Ranking minibinder variants against a TetR/AcrR family regulator

The target is a TetR/AcrR family transcriptional regulator from Actinomycetes: MAKDTARKSAAERRESVIRAAITEFGRSGYAGTSTAAIARRVGVSQPYLFRLFADKRAIFLAAAARCTDEIRQEFEKAAGAAGPEEAGQAMGNAYLGLIGDRDRLMFQMQMYIAAHGAEAAGDHEFGEELRGRWADLLDAVHLALGADPEVTGQFMAHGMLINVLMALGFPGAHHVWRTCGFGEDVCVAADG

The starting minibinder is: MRELTIAEAVEVLAAALPDWDRDRIERAIRRFAEVNGGAFELISPTRNPDGSPALLRIEPTPRR

The two are predicted to dock like this:
Amino acid sequence: MAKDTARKSAAERRESVIRAAITEFGRSGYAGTSTAAIARRVGVSQPYLFRLFADKRAIFLAAAARCTDEIRQEFEKAAGAAGPEEAGQAMGNAYLGLIGDRDRLMFQMQMYIAAHGAEAAGDHEFGEELRGRWADLLDAVHLALGADPEVTGQFMAHGMLINVLMALGFPGAHHVWRTCGFGEDVCVAADG
Amino acid sequence: MRELTIAEAVEVLAAALPDWDRDRIERAIRRFAEVNGGAFELISPTRNPDGSPALLRIEPTPRR
Repeated sequence: MAKDTARKSAAERRESVIRAAITEFGRSGYAGTSTAAIARRVGVSQPYLFRLFADKRAIFLAAAARCTDEIRQEFEKAAGAAGPEEAGQAMGNAYLGLIGDRDRLMFQMQMYIAAHGAEAAGDHEFGEELRGRWADLLDAVHLALGADPEVTGQFMAHGMLINVLMALGFPGAHHVWRTCGFGEDVCVAADG
Repeated sequence: MRELTIAEAVEVLAAALPDWDRDRIERAIRRFAEVNGGAFELISPTRNPDGSPALLRIEPTPRR
């Protein structure tokens, strides 16, 4: 009983660190975030944080896995529930429910920057792990869309364009959304 | 409609996706199955003879 409760508490602490890391890294980037800031947001000491994760790099990888896993799971659930003929639309609609969380959206953008920074610093393993998380998400989309490269590519391109327009801060009423061919449902979701 | 176990679905997809190794396919399908909990359908990479989309219905193995 006590061991089970303690193990559950440690798992809850790891979860809290990951959520705090998504917020901190999303706002300040990999280079601009300190482990002290993450620990402060969670309410733990830095020594305790380092018992859970070896370093900032490990924390970022765990946050990347969580962020991409959450999106992937939402896509898989939406595609499975809607059936194969509606999978693309269902996954797109599910994504509109996710873009309201600006911290997670900005964390996705920070993953791109971190991967480039890793390669520039010669940390190829870090870059490869970040690319692997993105590739796992792409695999799920690809299978859901019948493994058709053109359909998969179009779906991913529209999703990434949404991310860019959101990251730039365009309100839903701004004309660029319709210029890019998005409808009212996307414009409403952009205003959160 | 053809109902497949996860293992059968891996075999069908491995034949149609030669650039994906079997472990990669199995992980992706098992993640789909875990999230959906019951039977689900995917579009087959292999089309019907008339060119229309074929479907794979996957029935996860009952829990043991």

All structures and binding effects here, however plausible, are computed predictions rather than measurements.

In the binder's second helix, F32 rests against target E76, A140 and A144. What does F32L do? The variant is predicted to bind far worse than the start, which remains the current lead. No reliable bound arrangement emerges, perhaps because leucine cannot reproduce the ring's broad, flat surface.

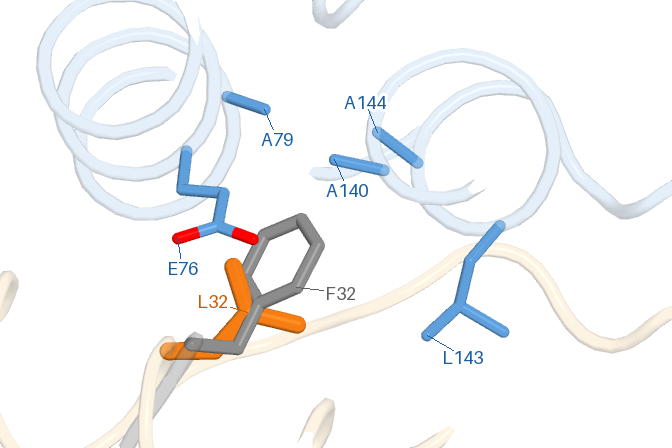
F32L near target E76, A140 and A144, with the old side chain gray, the new one orange and target residues blue. In every panel, a dashed line is a polar contact in that particular model; the text goes by what most predictions agree on, which may be fewer bonds.

Binder A28, on the same helix, only grazes target E76 and L143. How does A28K fare? The modelled interaction gets stronger, and this becomes the current lead. The lysine forms salt bridges with target D136 and D139 and lies against L143, so its charged tip probably suits the acidic pair while its hydrocarbon stem covers the leucine.

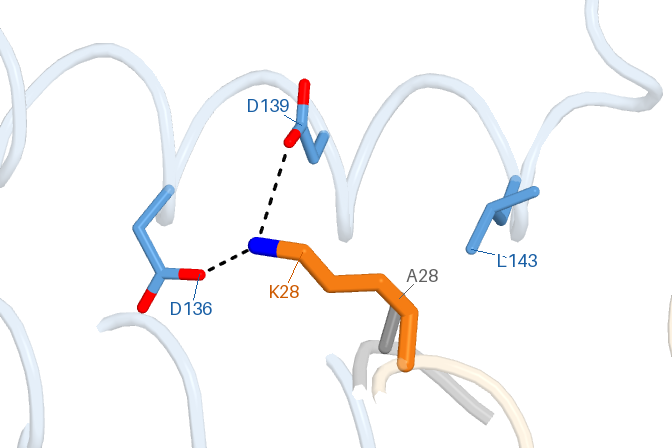
A28K beside target D136, D139 and L143.

Binder N36 hydrogen-bonds to the backbone of target E76, while the strand residues I43 and L55 both touch target P84. What follows from N36G, I43P and L55K together? They are predicted to destabilize the complex greatly, leaving no dependable pose. Glycine drops a hydrogen-bonding side chain, proline can distort a strand, and lysine brings charge to a nonpolar contact. Any could be responsible.

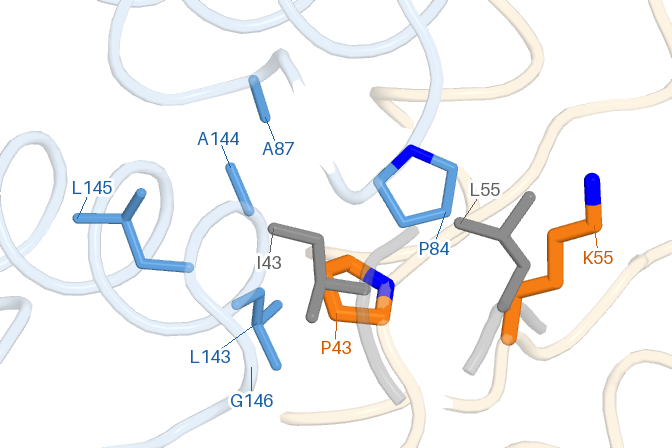
I43P and L55K near target P84, L145 and G146.

What if F32Y, V35R and F40Y are combined? Binder F32 sits against target E76, A140, L143 and A144, binder V35 meets target E76 and K77, and binder F40 skims target G80. This variant is predicted to bind much more weakly. It cannot be placed with confidence, and the round does not separate the two added hydroxyls from the added charge.

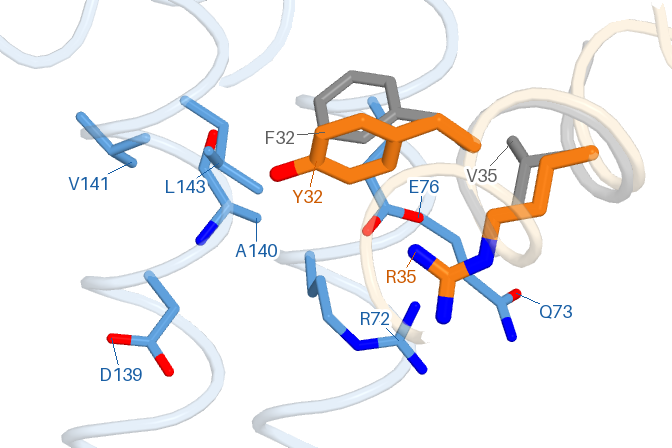
F32Y and V35R laid onto the earlier design's pose, near target Q73, E76 and A140.

Binder K28 pairs with target D136 and D139, binder R31 pairs with D136 beside target R72, and the binder's loop residue P53 has no steady partner. How do K28Y, R31K and P53E compare with the current lead? The set is predicted to be strongly deleterious and gives no clear binding mode. Losing the K28 salt bridges is a plausible cause, though the other changes may contribute.

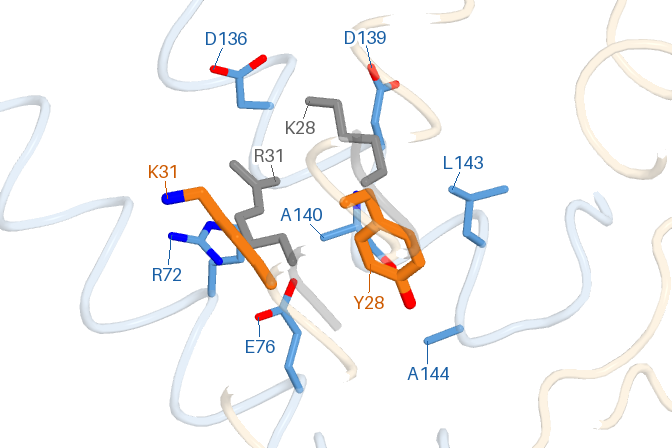
K28Y and R31K near target R72, D136 and D139.

What about R24H, R31W and I43V? Binder R24 makes a salt bridge with target D139, binder R31 lies close to the like charge of target R72, and binder I43 touches target P84, L145 and G146. The trio is predicted to bind better, and all three are carried forward. The histidine hydrogen-bonds to target D139, the tryptophan lies against target R72 and D136, and the valine adds target A144 to the old contacts. Binder E41 also gains a backbone hydrogen bond with target G80. Relief of charge repulsion and a closer strand fit may both help, but no single change can take the credit.

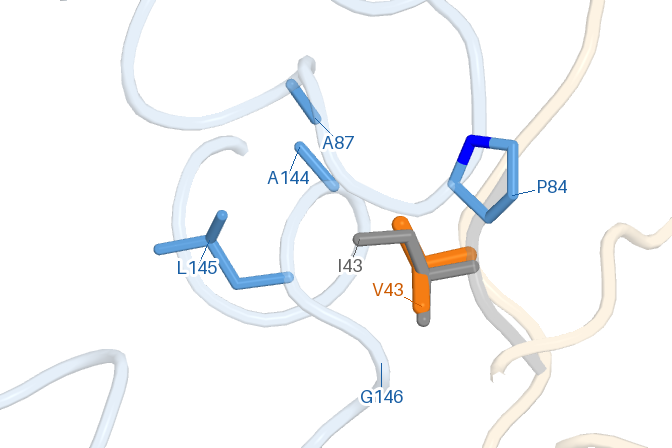
I43V among target P84, A144, L145 and G146.

With binder K28 still bridging target D136 and D139, what does K28Y do alone? The modelled interaction gets far weaker, and no trustworthy pose is found. Tyrosine offers bulk without positive charge, which suggests that pairing with the aspartates is central to the lysine's role.

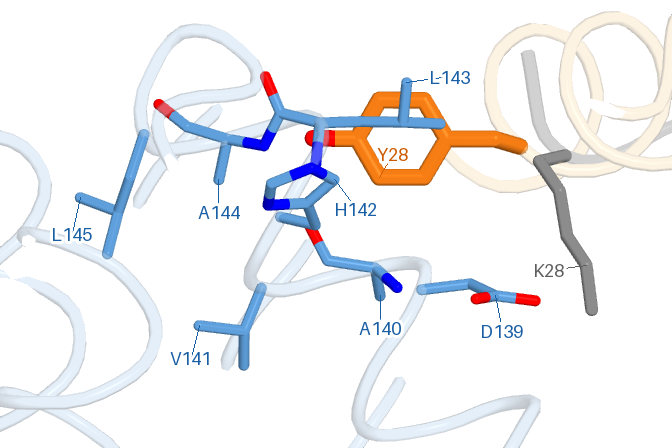
K28Y laid onto the earlier design's pose, near target D139 and L143.

The binder's loop residue W20 covers target D139, H142 and L143, its V35 meets target Q73, E76 and K77, and its E41 bonds to target G80 through the backbone. What comes of W20R, V35R and E41V? The result is predicted to bind far worse, with its placement uncertain. Trading two nonpolar contacts for flexible, charged arginines may be costly, although the three effects cannot be told apart.

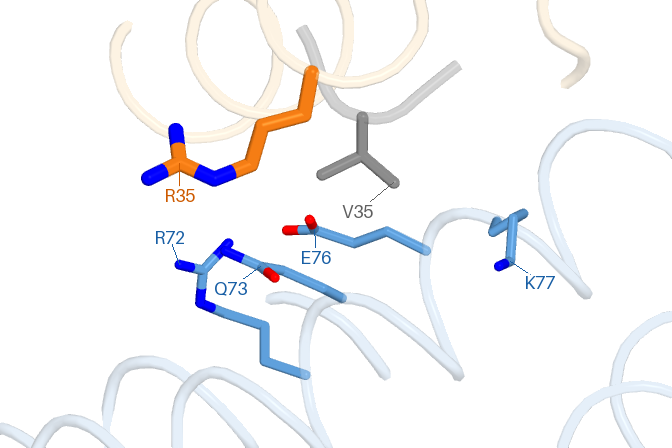
V35R laid onto the earlier design's pose, near target Q73, E76 and K77.

Binder W31 spans target R72 and D136. What is the effect of W31Y? It is predicted to be deleterious. Tyrosine still touches R72 but no longer D136, and nearby binder K28 loses its salt bridge to target D139, despite gaining a hydrogen bond to the D136 backbone. The larger indole probably covers this patch better and may help position the lysine.

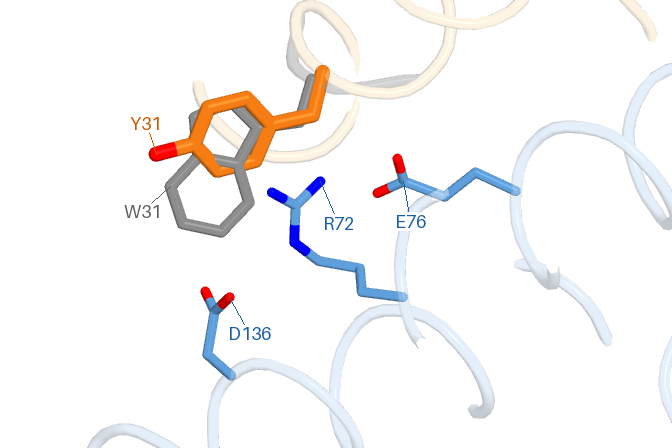
W31Y beside target R72, E76 and D136.

In the current lead, binder F32 contacts target E76, A140 and L143. How does F32S turn out? Predicted binding is much weaker. Serine makes no lasting contact, and the binder's first strand loses its hold on target G80. A small polar group seems to leave this site unfilled and loosen the neighbouring interface.

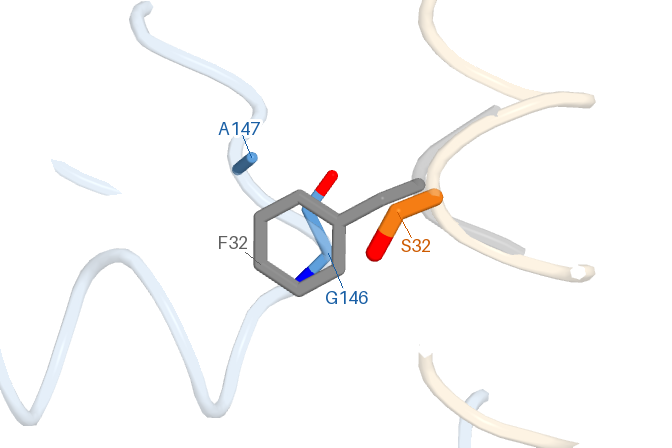
F32S with the old binder laid onto the new pose, and target G146 and A147 drawn.

And F32N, replacing the same ring against target E76, A140 and L143? It is predicted to bind worse than the current lead, though by less than serine. Asparagine retains only E76, so lost nonpolar packing is the likely cost. The contacts do not explain why leucine suffered more in its own round.

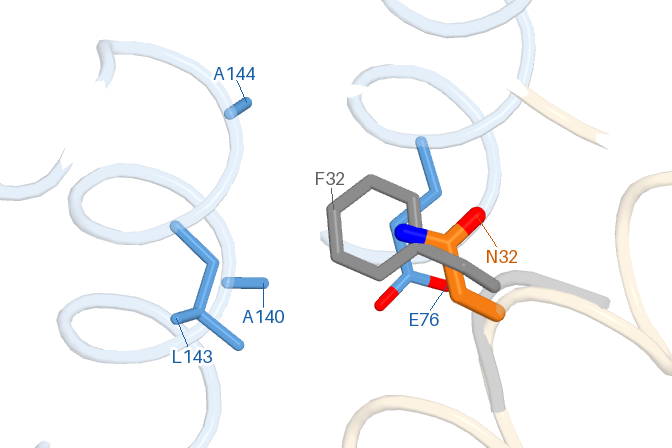
F32N near target E76, A140, L143 and A144.

Binder V35 nestles against Q73, E76 and K77 on a target helix. What happens with V35R by itself? The change is predicted to destabilize the complex severely. Arginine touches the same residues, so the contacts say little about why, although it gains no salt bridge with E76 and may be unwelcome beside K77. It could also have contributed in both earlier combinations containing it.

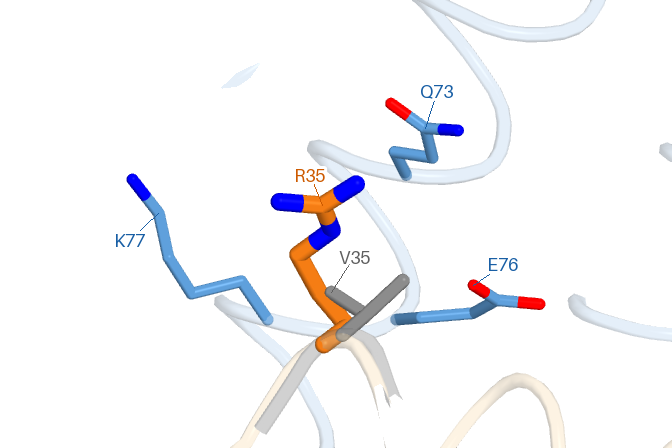
V35R beside target Q73, E76 and K77.

How do A16M, F40W and P53Q fare together? Binder A16, in the first helix, brushes target A147, binder F40 rests on target G80, and binder P53 now meets target P84 and E85. The modelled interaction gets much weaker, with no well-defined complex. The larger side chains may crowd the interface or disturb the binder's fold, but the cause is unresolved.

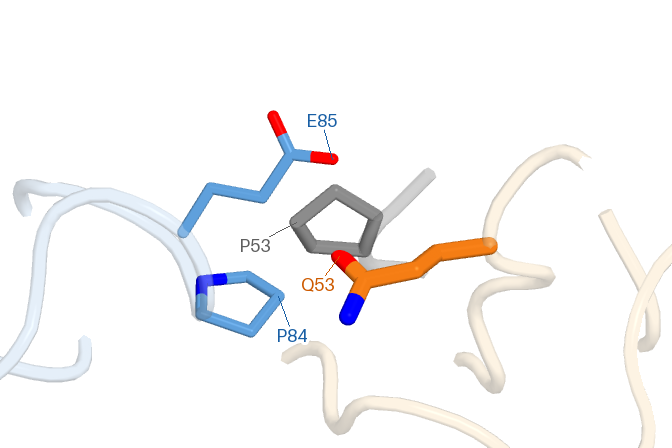
P53Q near target P84 and E85.

Binder S44, in the loop after the first strand, hardly reaches target G146. What does S44T do? This variant is predicted to bind far more weakly and has no reliable pose. So faint a contact does not explain the loss, though threonine's branching might alter the loop's shape.

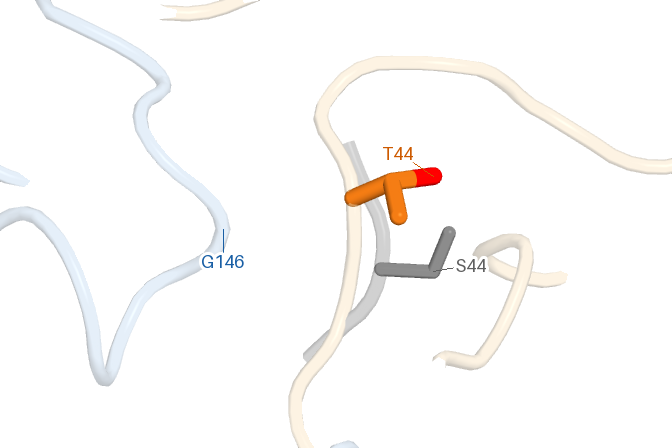
S44T beside target G146.

What about F32R, where the binder's ring touches the acidic target E76 as well as A140 and L143? It is predicted to be highly deleterious, and the binder finds no convincing placement. Arginine could in principle pair with glutamate, but the rest of the site is nonpolar and probably accommodates a charge poorly.

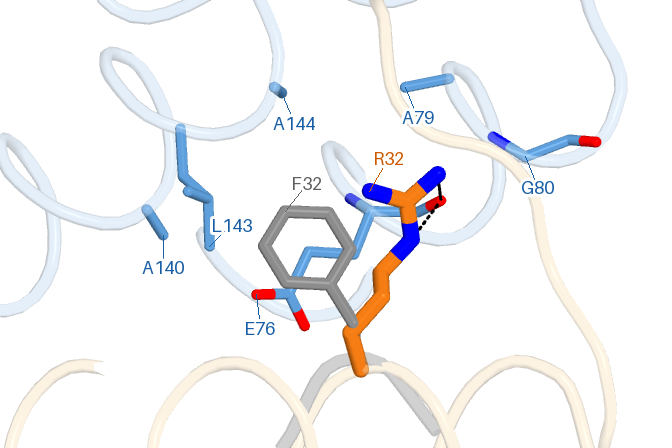
F32R near target E76, A140, L143 and A144.

Binder E41, on the first strand, holds target G80 only through a backbone hydrogen bond. How does E41F compare? It is predicted to bind more tightly and joins the current lead. The bond persists, phenylalanine settles against target G80 and A81, and binder V43 gains a backbone hydrogen bond with target A144. The small glycine and alanine likely leave room for a ring to lie close, steadying the strand.

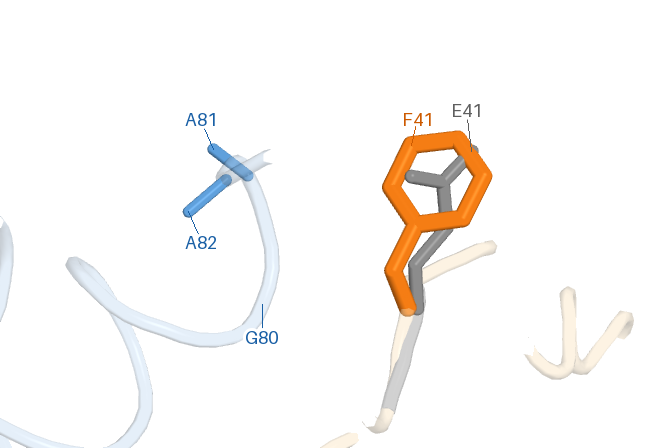
E41F beside target G80, A81 and A82.

Binder V43 now has that bond to target A144 and also touches target P84, L145 and G146. What is the effect of V43P? The modelled interaction becomes far weaker. Proline keeps the same neighbours, but the hydrogen bond disappears, as does the contact of binder F41 with target A81. Its missing amide hydrogen and constrained backbone are the likely reasons.

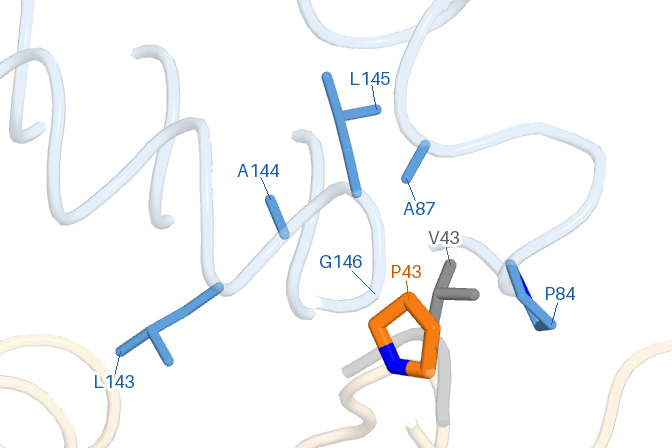
V43P among target P84, A144, L145 and G146.

What follows from A16S, F32I and V43L? Binder A16 grazes target A147, binder F32 covers target E76, A140, L143 and A144, and binder V43 is bonded to A144. The combination is predicted to bind worse. Serine remains peripheral, isoleucine keeps only E76, and leucine loses both packing and bonding to A144. Either of the last two changes could account for the decline.

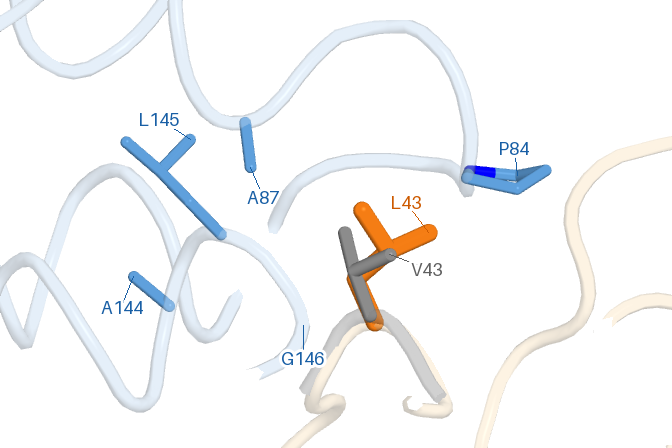
V43L near target P84, A144, L145 and G146.

The best design overall carries R24H, A28K, R31W, E41F and I43V, and is predicted to bind far better than the start: MRELTIAEAVEVLAAALPDWDRDHIERKIRWFAEVNGGAFFLVSPTRNPDGSPALLRIEPTPRR

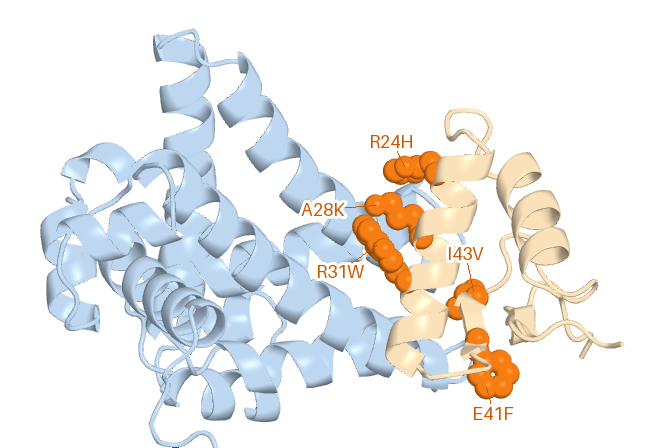
The final complex, with the target pale blue, the binder pale orange and side chains that differ from the start as orange spheres.

Along the binder's second helix, the predictions favor phenylalanine at 32 against target A140, L143 and A144, lysine at 28 for target D136 and D139, tryptophan at 31 over target R72, and a compact valine at 35. Binder W20, H24 and N36 add packing and hydrogen bonds, though none is tested alone. On the first strand, they favor an aromatic ring at 41 over target G80 and A81 and valine at 43, with both backbones free to hydrogen-bond to the target. They argue against replacing the ring at binder position 32, giving up the charge at 28 or shrinking the ring at 31, and against arginine at 35, proline at 43 and threonine at 44.